# Designing a nanobody against a Xanthomonas GHMP kinase domain protein

How can a binder cover a surface where oily side chains, charged groups and polar backbone lie close together? Burying hydrocarbon is favorable, but polar groups that lose their water need new partners. That is the problem posed by this site of helices, strands and loops on the GHMP kinase C-terminal domain-containing protein of Xanthomonas arboricola pv. pruni.

Target sequence: MQSMTIEQLRAANVAGGVAGVTLKGSGGAFLVQIATRSGAQAVLAKARSVEPRRFGNPASAFNVLRDIEGRQGFV

Starting nanobody: QVQLQQSGGGLVQAGGSLRLSCAASGRTSSDDQYGWFRQAPGKEREFVGGIVPAYGYTTYADSVRGRFTISRDDAKATVYLQMNSLKPEDTAVYYCATPSGKDYYIFGRGYDIWGQGTQVTVSS

Here is the predicted structure of the unmutated complex.
Amino acid sequence: MQSMTIEQLRAANVAGGVAGVTLKGSGGAFLVQIATRSGAQAVLAKARSVEPRRFGNPASAFNVLRDIEGRQGFV
Amino acid sequence: QVQLQQSGGGLVQAGGSLRLSCAASGRTSSDDQYGWFRQAPGKEREFVGGIVPAYGYTTYADSVRGRFTISRDDAKATVYLQMNSLKPEDTAVYYCATPSGKDYYIFGRGYDIWGQGTQVTVSS
């Protein structure tokens, strides 16, 4: 399973390479799954890591994703 | 099971406004999520925007950002798409949709339950 950091996600999104972002429940936490336009799947990782970043609730994940350009509509 | 009933489409002049409605019935969650999509003749269906009401989270496609607004009336279990400054290019069948699962779809795919579609025609 591929992973990407928030910086890699930002870069991919600016380049138009992100087809979707999903917040998935897993084992009492939430993970962020990324689908690329090429069809690949990745999970959001901790900084400088391949380890999945876990969120205790959706609001924390939405805050991290707030600055994703393009399709993000945070106000 | 959730069912989505759409209304509010029609014919409008360029520069005008329309508000589309999407009424949800059946079992819904406080963590509901909704998306709007459209399909113009001869084109693939495209994402217009989405809302997660419990978190005040909205997203919009670049083509409609600043002109379209999504809102939710919790009392009526109804999601709205307010379309302003309409252009002939906005002519399409508009669909609302919601996921059947527990995941949140920030944008992109994952919407399983669809409304019947509402025609919007923008004349020049």

All structures and outcomes here are computed predictions, and none has been checked by experiment. Numbering runs sequentially along each chain rather than by an antibody scheme. Each step mutates the working design, the best nanobody so far, and is compared with it. The first working design has no reliably modelled position on the target.

## Step 1: Y57H and Y105G

What happens when Y57H in CDR2 joins Y105G in CDR3?

Result: The variant is a poorer predicted binder, and both mutations are dropped. Two large rings give way to a smaller ring and no side chain, but neither design docks reliably, so contacts offer no explanation.

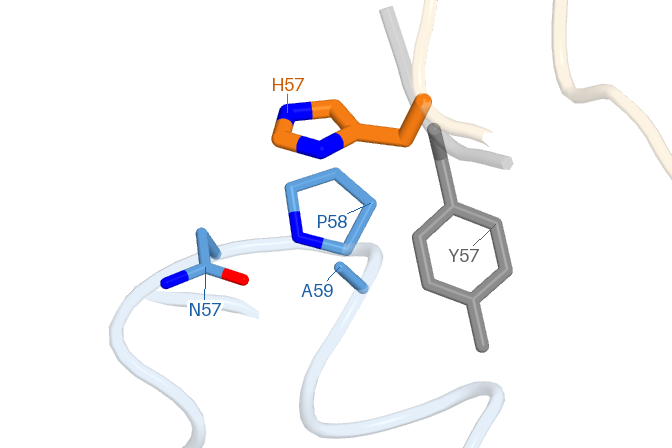
Y57H near target Asn57, Pro58 and Ala59, with the old binder overlaid on the new pose; old side chains are gray, new ones orange and target residues blue. These views use one predicted model apiece and draw its polar contacts as dashes; a bond that most other predictions lack is treated as absent in the text.

## Step 2: A54I and D103G

How does the nanobody fare with A54I in CDR2 and D103G in CDR3?

Result: The predicted effect is negative. One mutation adds bulk and the other removes a charge. With the pose still uncertain, neither can be singled out, and neither stays.

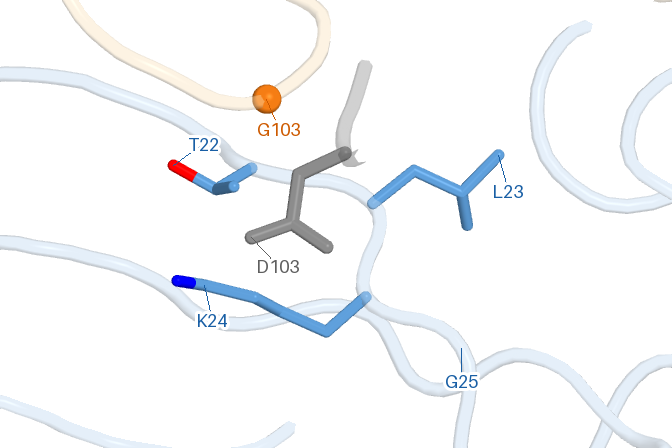
D103G beside target Thr22, Leu23, Lys24 and Gly25.

## Step 3: Y104F and I106Y

What if CDR3 loses one hydroxyl through Y104F and gains another through I106Y?

Result: Predicted binding is essentially unchanged. There is still no dependable pose to interpret, and the starting sequence remains the working design.

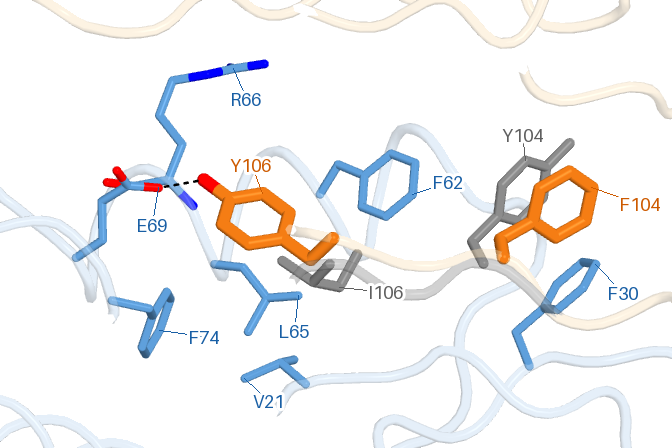
I106Y and Y104F with target Val21, Phe30, Phe62, Leu65 and Glu69.

## Step 4: Y57I

What does Y57I do on its own in CDR2?

Result: It is predicted to stabilize the complex and is carried forward. A credible pose appears, with binder Ile57 against target Pro58, Ala59 and Phe62. A compact, branched hydrocarbon probably fits this nonpolar stretch of helix better than tyrosine does.

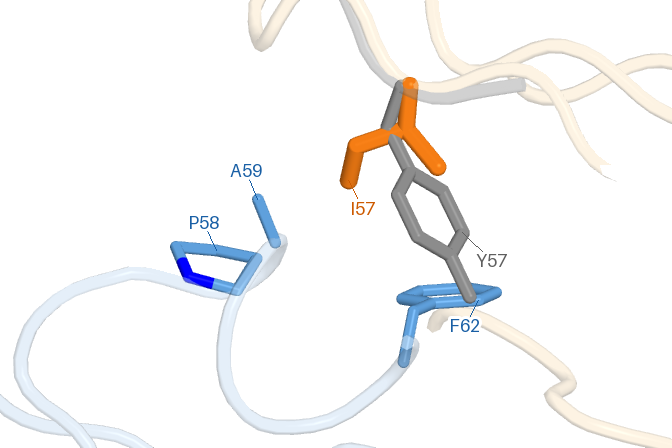
Y57I against target Pro58, Ala59 and Phe62, with the old binder overlaid on the new pose.

## Step 5: I57M and R109A

What follows from pairing I57M in CDR2 with R109A in CDR3?

Result: This is a far poorer predicted binder, and it is discarded. Binder Ile57 sits on the helix in the working design, while Arg109 only grazes target Ala19 and Val75. The variant has no reliable pose. Flexible methionine may fit less snugly, but the loss of arginine could also be responsible.

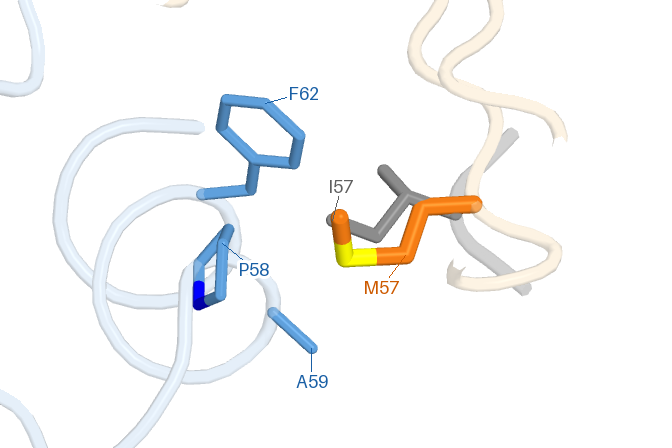
I57M near target Pro58, Ala59 and Phe62.

## Step 6: T59W

How does CDR2 respond to the larger side chain of T59W?

Result: The mutation is predicted to destabilize the complex, so threonine stays. Binder Thr59 brushes target Phe62 and Glu69, and with tryptophan the pose becomes uncertain. A light contact need not mean there is room for a double ring.

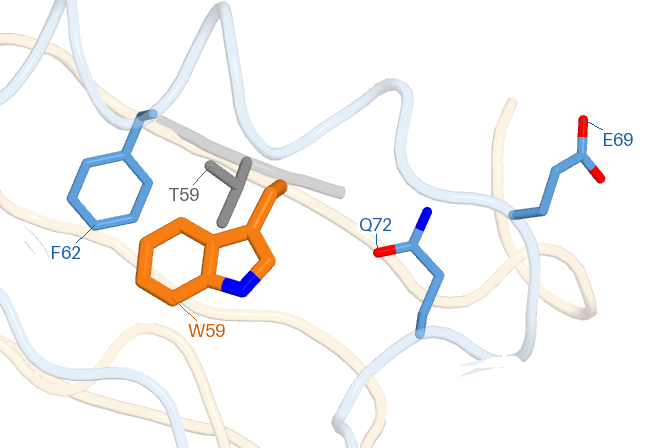
T59W with target Phe62, Glu69 and Gln72.

## Step 7: F107M

What happens when F107M trades a CDR3 ring for a flexible chain?

Result: The variant is a better predicted binder and becomes the working design. Binder Phe107 lies against target residues Val18 through Val21 and Glu69. Met107 contacts Val18, Val21 and Arg71 instead, keeping the backbone hydrogen bond to Val21.

Its flexibility may let the whole nanobody settle, since binder Phe47 now meets target Gln72 and binder Thr59 rests on target Phe62. The gain comes even though binder Arg65 approaches the like charge of target Arg66.

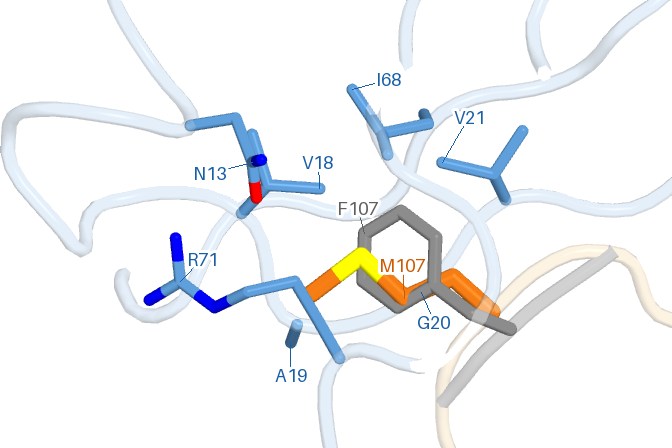
F107M among target Asn13, Val18, Val21, Ile68 and Arg71.

## Step 8: Y104F

What does removing a single CDR3 hydroxyl with Y104F do?

Result: The predicted effect is negative, and tyrosine stays. Both rings contact target Leu23 and Phe30, and both residues form a backbone hydrogen bond with Leu23, but Phe104 loses target Phe62. The pose shifts, taking binder Thr59 off target Glu69 and bringing binder Met107 onto target Phe74. That rearrangement may explain the cost in this design.

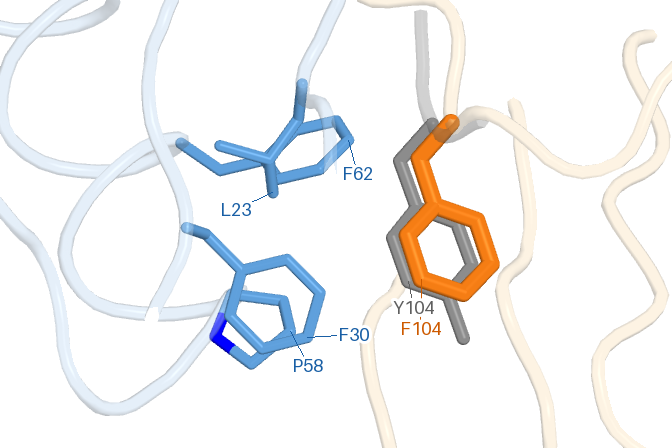
Y104F with target Leu23, Phe30, Pro58 and Phe62.

## Step 9: D103W and Y104I

How do the neighboring CDR3 mutations D103W and Y104I fare together?

Result: They are predicted to destabilize the complex severely and are dropped. Binder Asp103 forms a salt bridge with target Lys24, and binder Tyr104 lies against target Leu23, Phe30 and Phe62. The variant gives up both charge and ring and no longer docks convincingly. Either loss could be the cause.

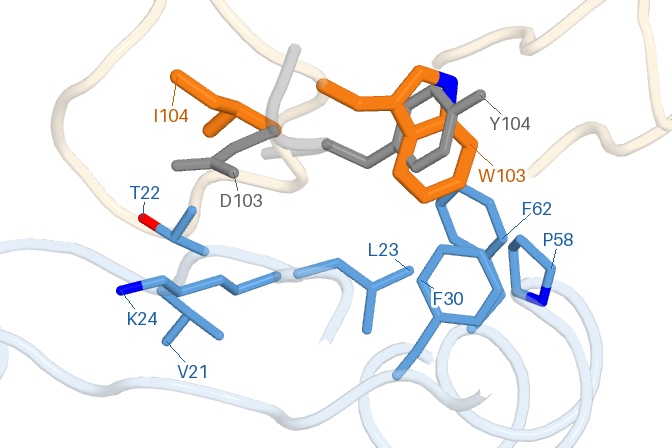
D103W and Y104I near target Leu23, Lys24, Phe30 and Phe62.

## Step 10: Y55D and Y104G

What if Y55D in CDR2 accompanies Y104G in CDR3?

Result: The predicted effect is strongly negative, so both tyrosines remain. Binder Tyr55 covers target Pro58, and binder Tyr104 covers the nonpolar patch around target Leu23. Aspartate and glycine are unlikely to replace that packing. The pose is lost, though the two effects cannot be separated.

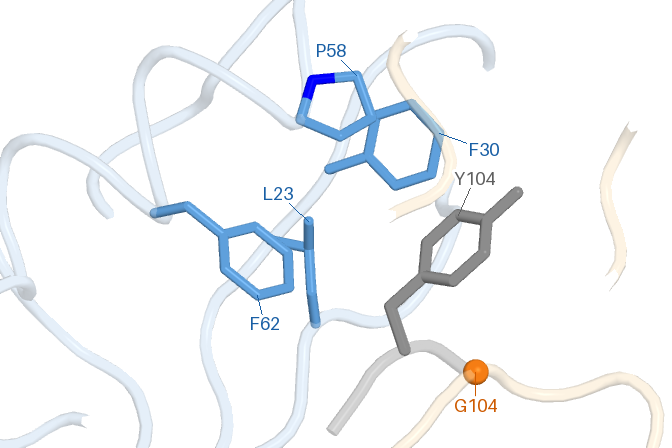
Y104G with target Leu23, Phe30, Pro58 and Phe62, with the variant overlaid on the earlier design's pose.

## Step 11: Y55F

What happens when Y55F keeps the CDR2 ring but removes its hydroxyl?

Result: The variant is a much poorer predicted binder and is set aside, with no reliable pose. This is hard to explain from contacts, because binder Tyr55 shows only packing against target Pro58, which phenylalanine could in principle supply.

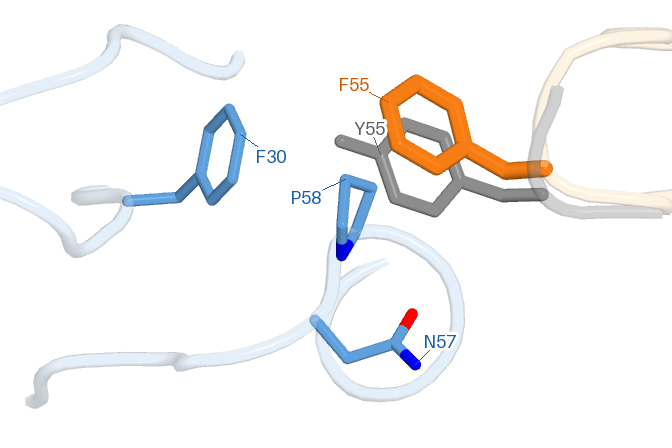
Y55F near target Phe30, Asn57 and Pro58.

## Step 12: D103Q

What does D103Q, a polar but neutral replacement in CDR3, do?

Result: It is predicted to destabilize the complex greatly, and aspartate stays. Glutamine can form hydrogen bonds but cannot reproduce the salt bridge to target Lys24. The pose becomes uncertain, suggesting that this charge pair helps anchor the loop.

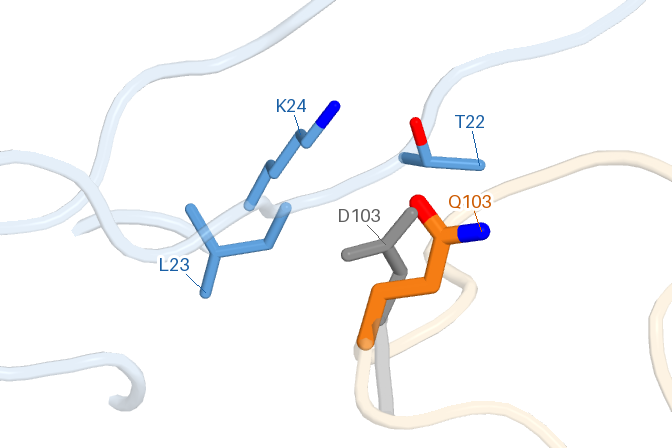
D103Q beside target Thr22, Leu23 and Lys24.

## Step 13: Y55S

What if Y55S keeps a hydroxyl in CDR2 but removes the ring?

Result: The predicted effect is sharply negative, and the mutation is dropped. Serine has little surface to lay against target Pro58, and no dependable pose remains. Since phenylalanine also falls short, the position seems to need tyrosine's ring and hydroxyl together.

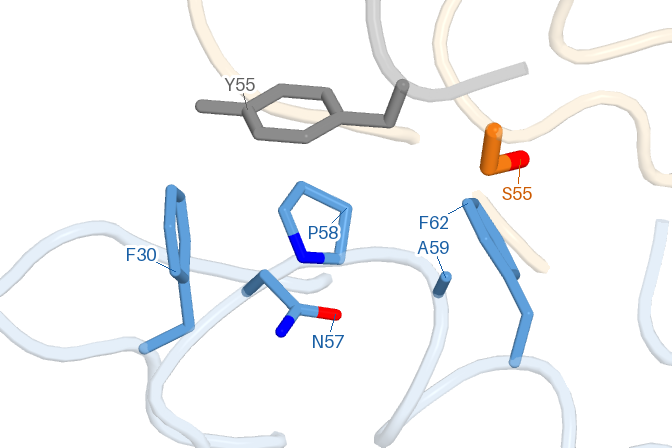
Y55S near target Phe30, Asn57, Pro58, Ala59 and Phe62.

## Step 14: I106F

How does the aromatic replacement I106F fare in CDR3?

Result: It makes a far poorer predicted binder, so isoleucine remains. Binder Ile106 forms a backbone hydrogen bond with target Val21 and nestles among Val21, Phe62, Leu65 and Glu69. Phenylalanine loses the pose, perhaps because a rigid ring fits badly between strand and helix.

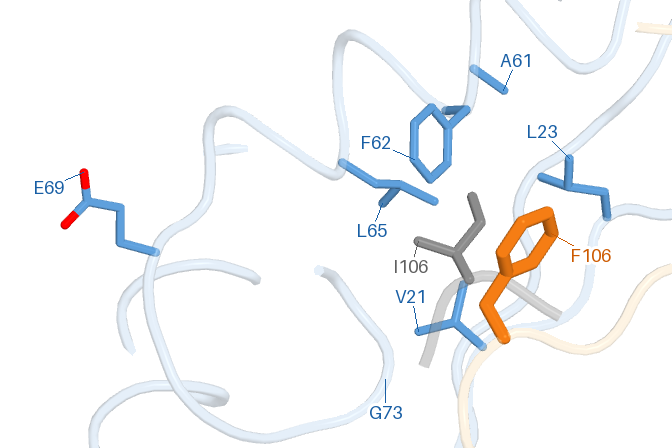
I106F among target Val21, Leu23, Phe62, Leu65 and Glu69.

## Step 15: Y111D

What comes of adding a negative charge to CDR3 with Y111D?

Result: The mutation is predicted to be highly destabilizing to the complex and is discarded. Binder Tyr111 has no lasting target contact, so the interface does not explain why the pose disappears. The ring may support the loop's own shape.

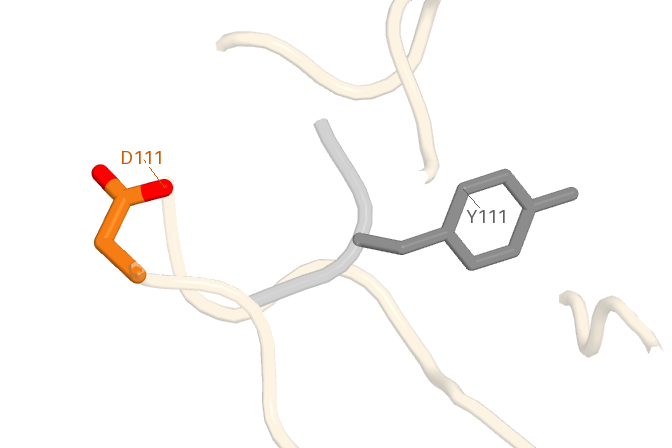
Y111D, with the variant overlaid on the earlier design's pose and no target residue near enough to draw.

## Step 16: D103S

What happens with the small polar side chain of D103S in CDR3?

Result: The predicted effect is strongly negative, and the working design stands. Serine cannot form the salt bridge to target Lys24, and docking becomes unreliable. Neutral residues both longer and shorter than aspartate now point to charge as the likely requirement.

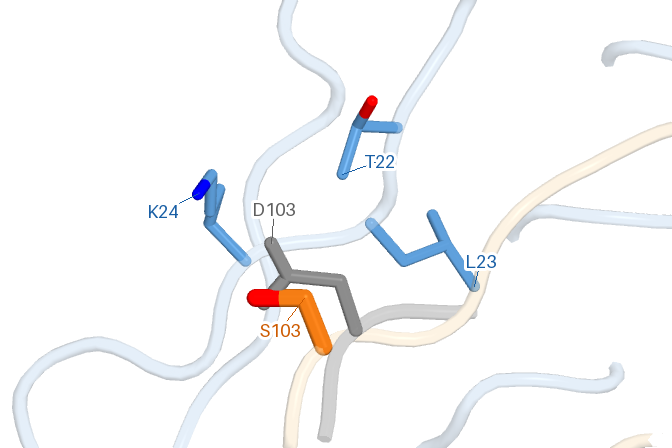
D103S beside target Thr22, Leu23 and Lys24.

## Step 17: Y105I

What does Y105I, a ring-to-branch change in CDR3, do?

Result: The variant is a far better predicted binder and becomes the working design. Binder Tyr105 rests on target Thr22, whereas Ile105 only skims Val21, Thr22 and Phe62.

The benefit seems to lie with its neighbors. Binder Ile106 gains target Leu23, Met107 gains target Ile68, and Arg109 forms a backbone hydrogen bond with target Ala19. Meanwhile, binder Phe47 leaves target Gln72 and binder Tyr104 leaves target Phe30. Isoleucine favors an extended backbone, which may help CDR3 align with the target strand.

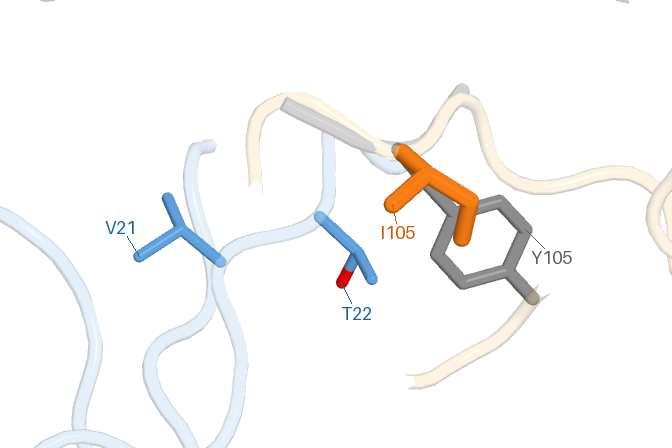
Y105I beside target Val21 and Thr22.

## Step 18: D31T and Y104F

What happens when D31T in CDR1 is combined with Y104F in CDR3?

Result: The pair is predicted to stabilize the complex, and both mutations are kept. Binder position 31 has no persistent target contact before or after. Phe104 retains tyrosine's contacts with target Leu23 and Phe62, including the backbone bond to Leu23, and adds Pro58. In the framework, binder Glu44 meets target Phe74, Phe47 regains target Gln72, and Asp62 forms a backbone hydrogen bond with target Gly70.

Y104F alone is unfavorable in step 8, so the difference could come from D31T, from Ile105 now being next door, or from both.

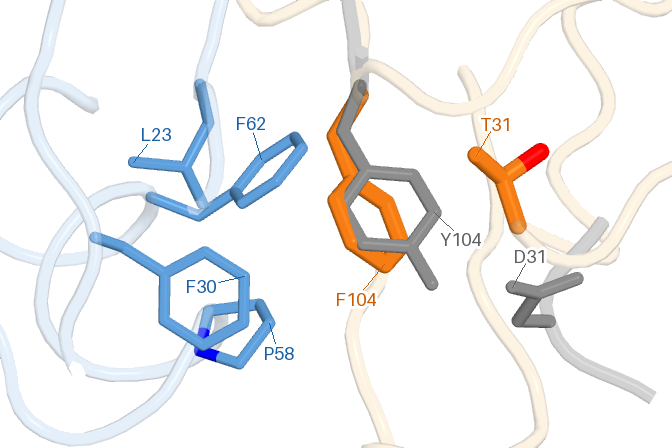
Y104F, made together with D31T, among target Leu23, Phe30, Pro58 and Phe62.

## Step 19: I105D

How does CDR3 respond to the charge introduced by I105D?

Result: This is a much poorer predicted binder, and isoleucine stays. Binder Ile105 only lightly touches target Val21, Thr22 and Phe62, yet aspartate leaves no credible pose. It may disturb the extended backbone or put an unpaired charge beside nonpolar groups.

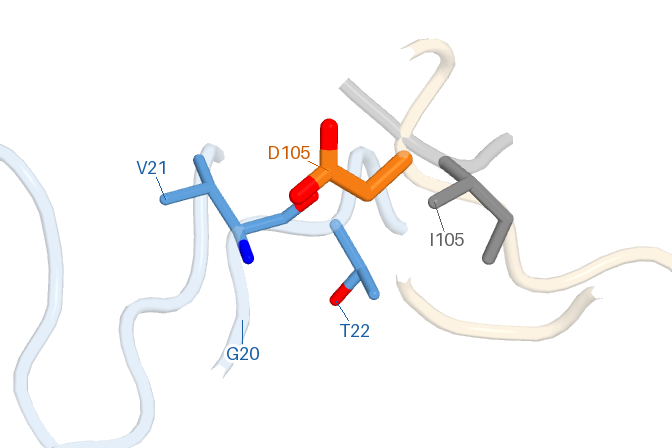
I105D near target Gly20, Val21 and Thr22, with the variant overlaid on the earlier design's pose.

## What this target wants from a binder

The best design overall comes from step 18 and carries D31T, Y57I, Y104F, Y105I and F107M. It is a far better predicted binder than the start, with a confidently modelled interface.

Final nanobody: QVQLQQSGGGLVQAGGSLRLSCAASGRTSSTDQYGWFRQAPGKEREFVGGIVPAYGITTYADSVRGRFTISRDDAKATVYLQMNSLKPEDTAVYYCATPSGKDFIIMGRGYDIWGQGTQVTVSS

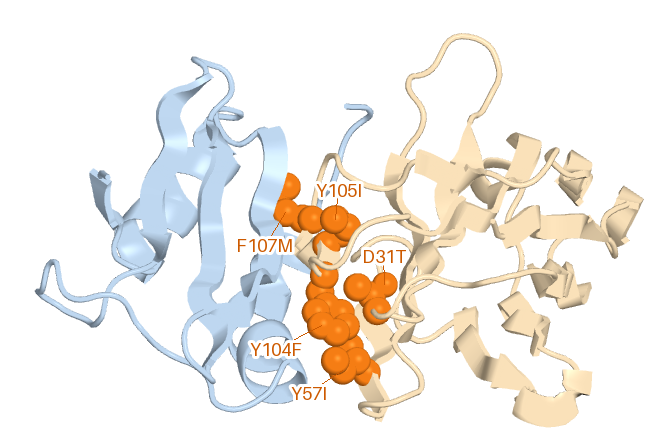
The final complex, with the target pale blue, the binder pale orange and side chains that differ from the start as orange spheres.

The predictions favor a CDR3 that runs along the target strand, with backbone hydrogen bonds from binder 104 to target Leu23, from 106 and 107 to Val21, and from 109 to Ala19. Its side chains suit distinct roles: acidic Asp103 for target Lys24, an aromatic ring at 104, branched isoleucines at 105 and 106, and flexible Met107 reaching target Asn13, Val21, Ile68 and Gln72. In CDR2, they favor Tyr55 on target Pro58, compact Ile57 on the same helix, and small Thr59 beside target Glu69.

They argue against neutralizing binder position 103, removing either the ring or the hydroxyl at 55, placing tryptophan at 59 or phenylalanine at 106, and introducing aspartate at 105 or 111.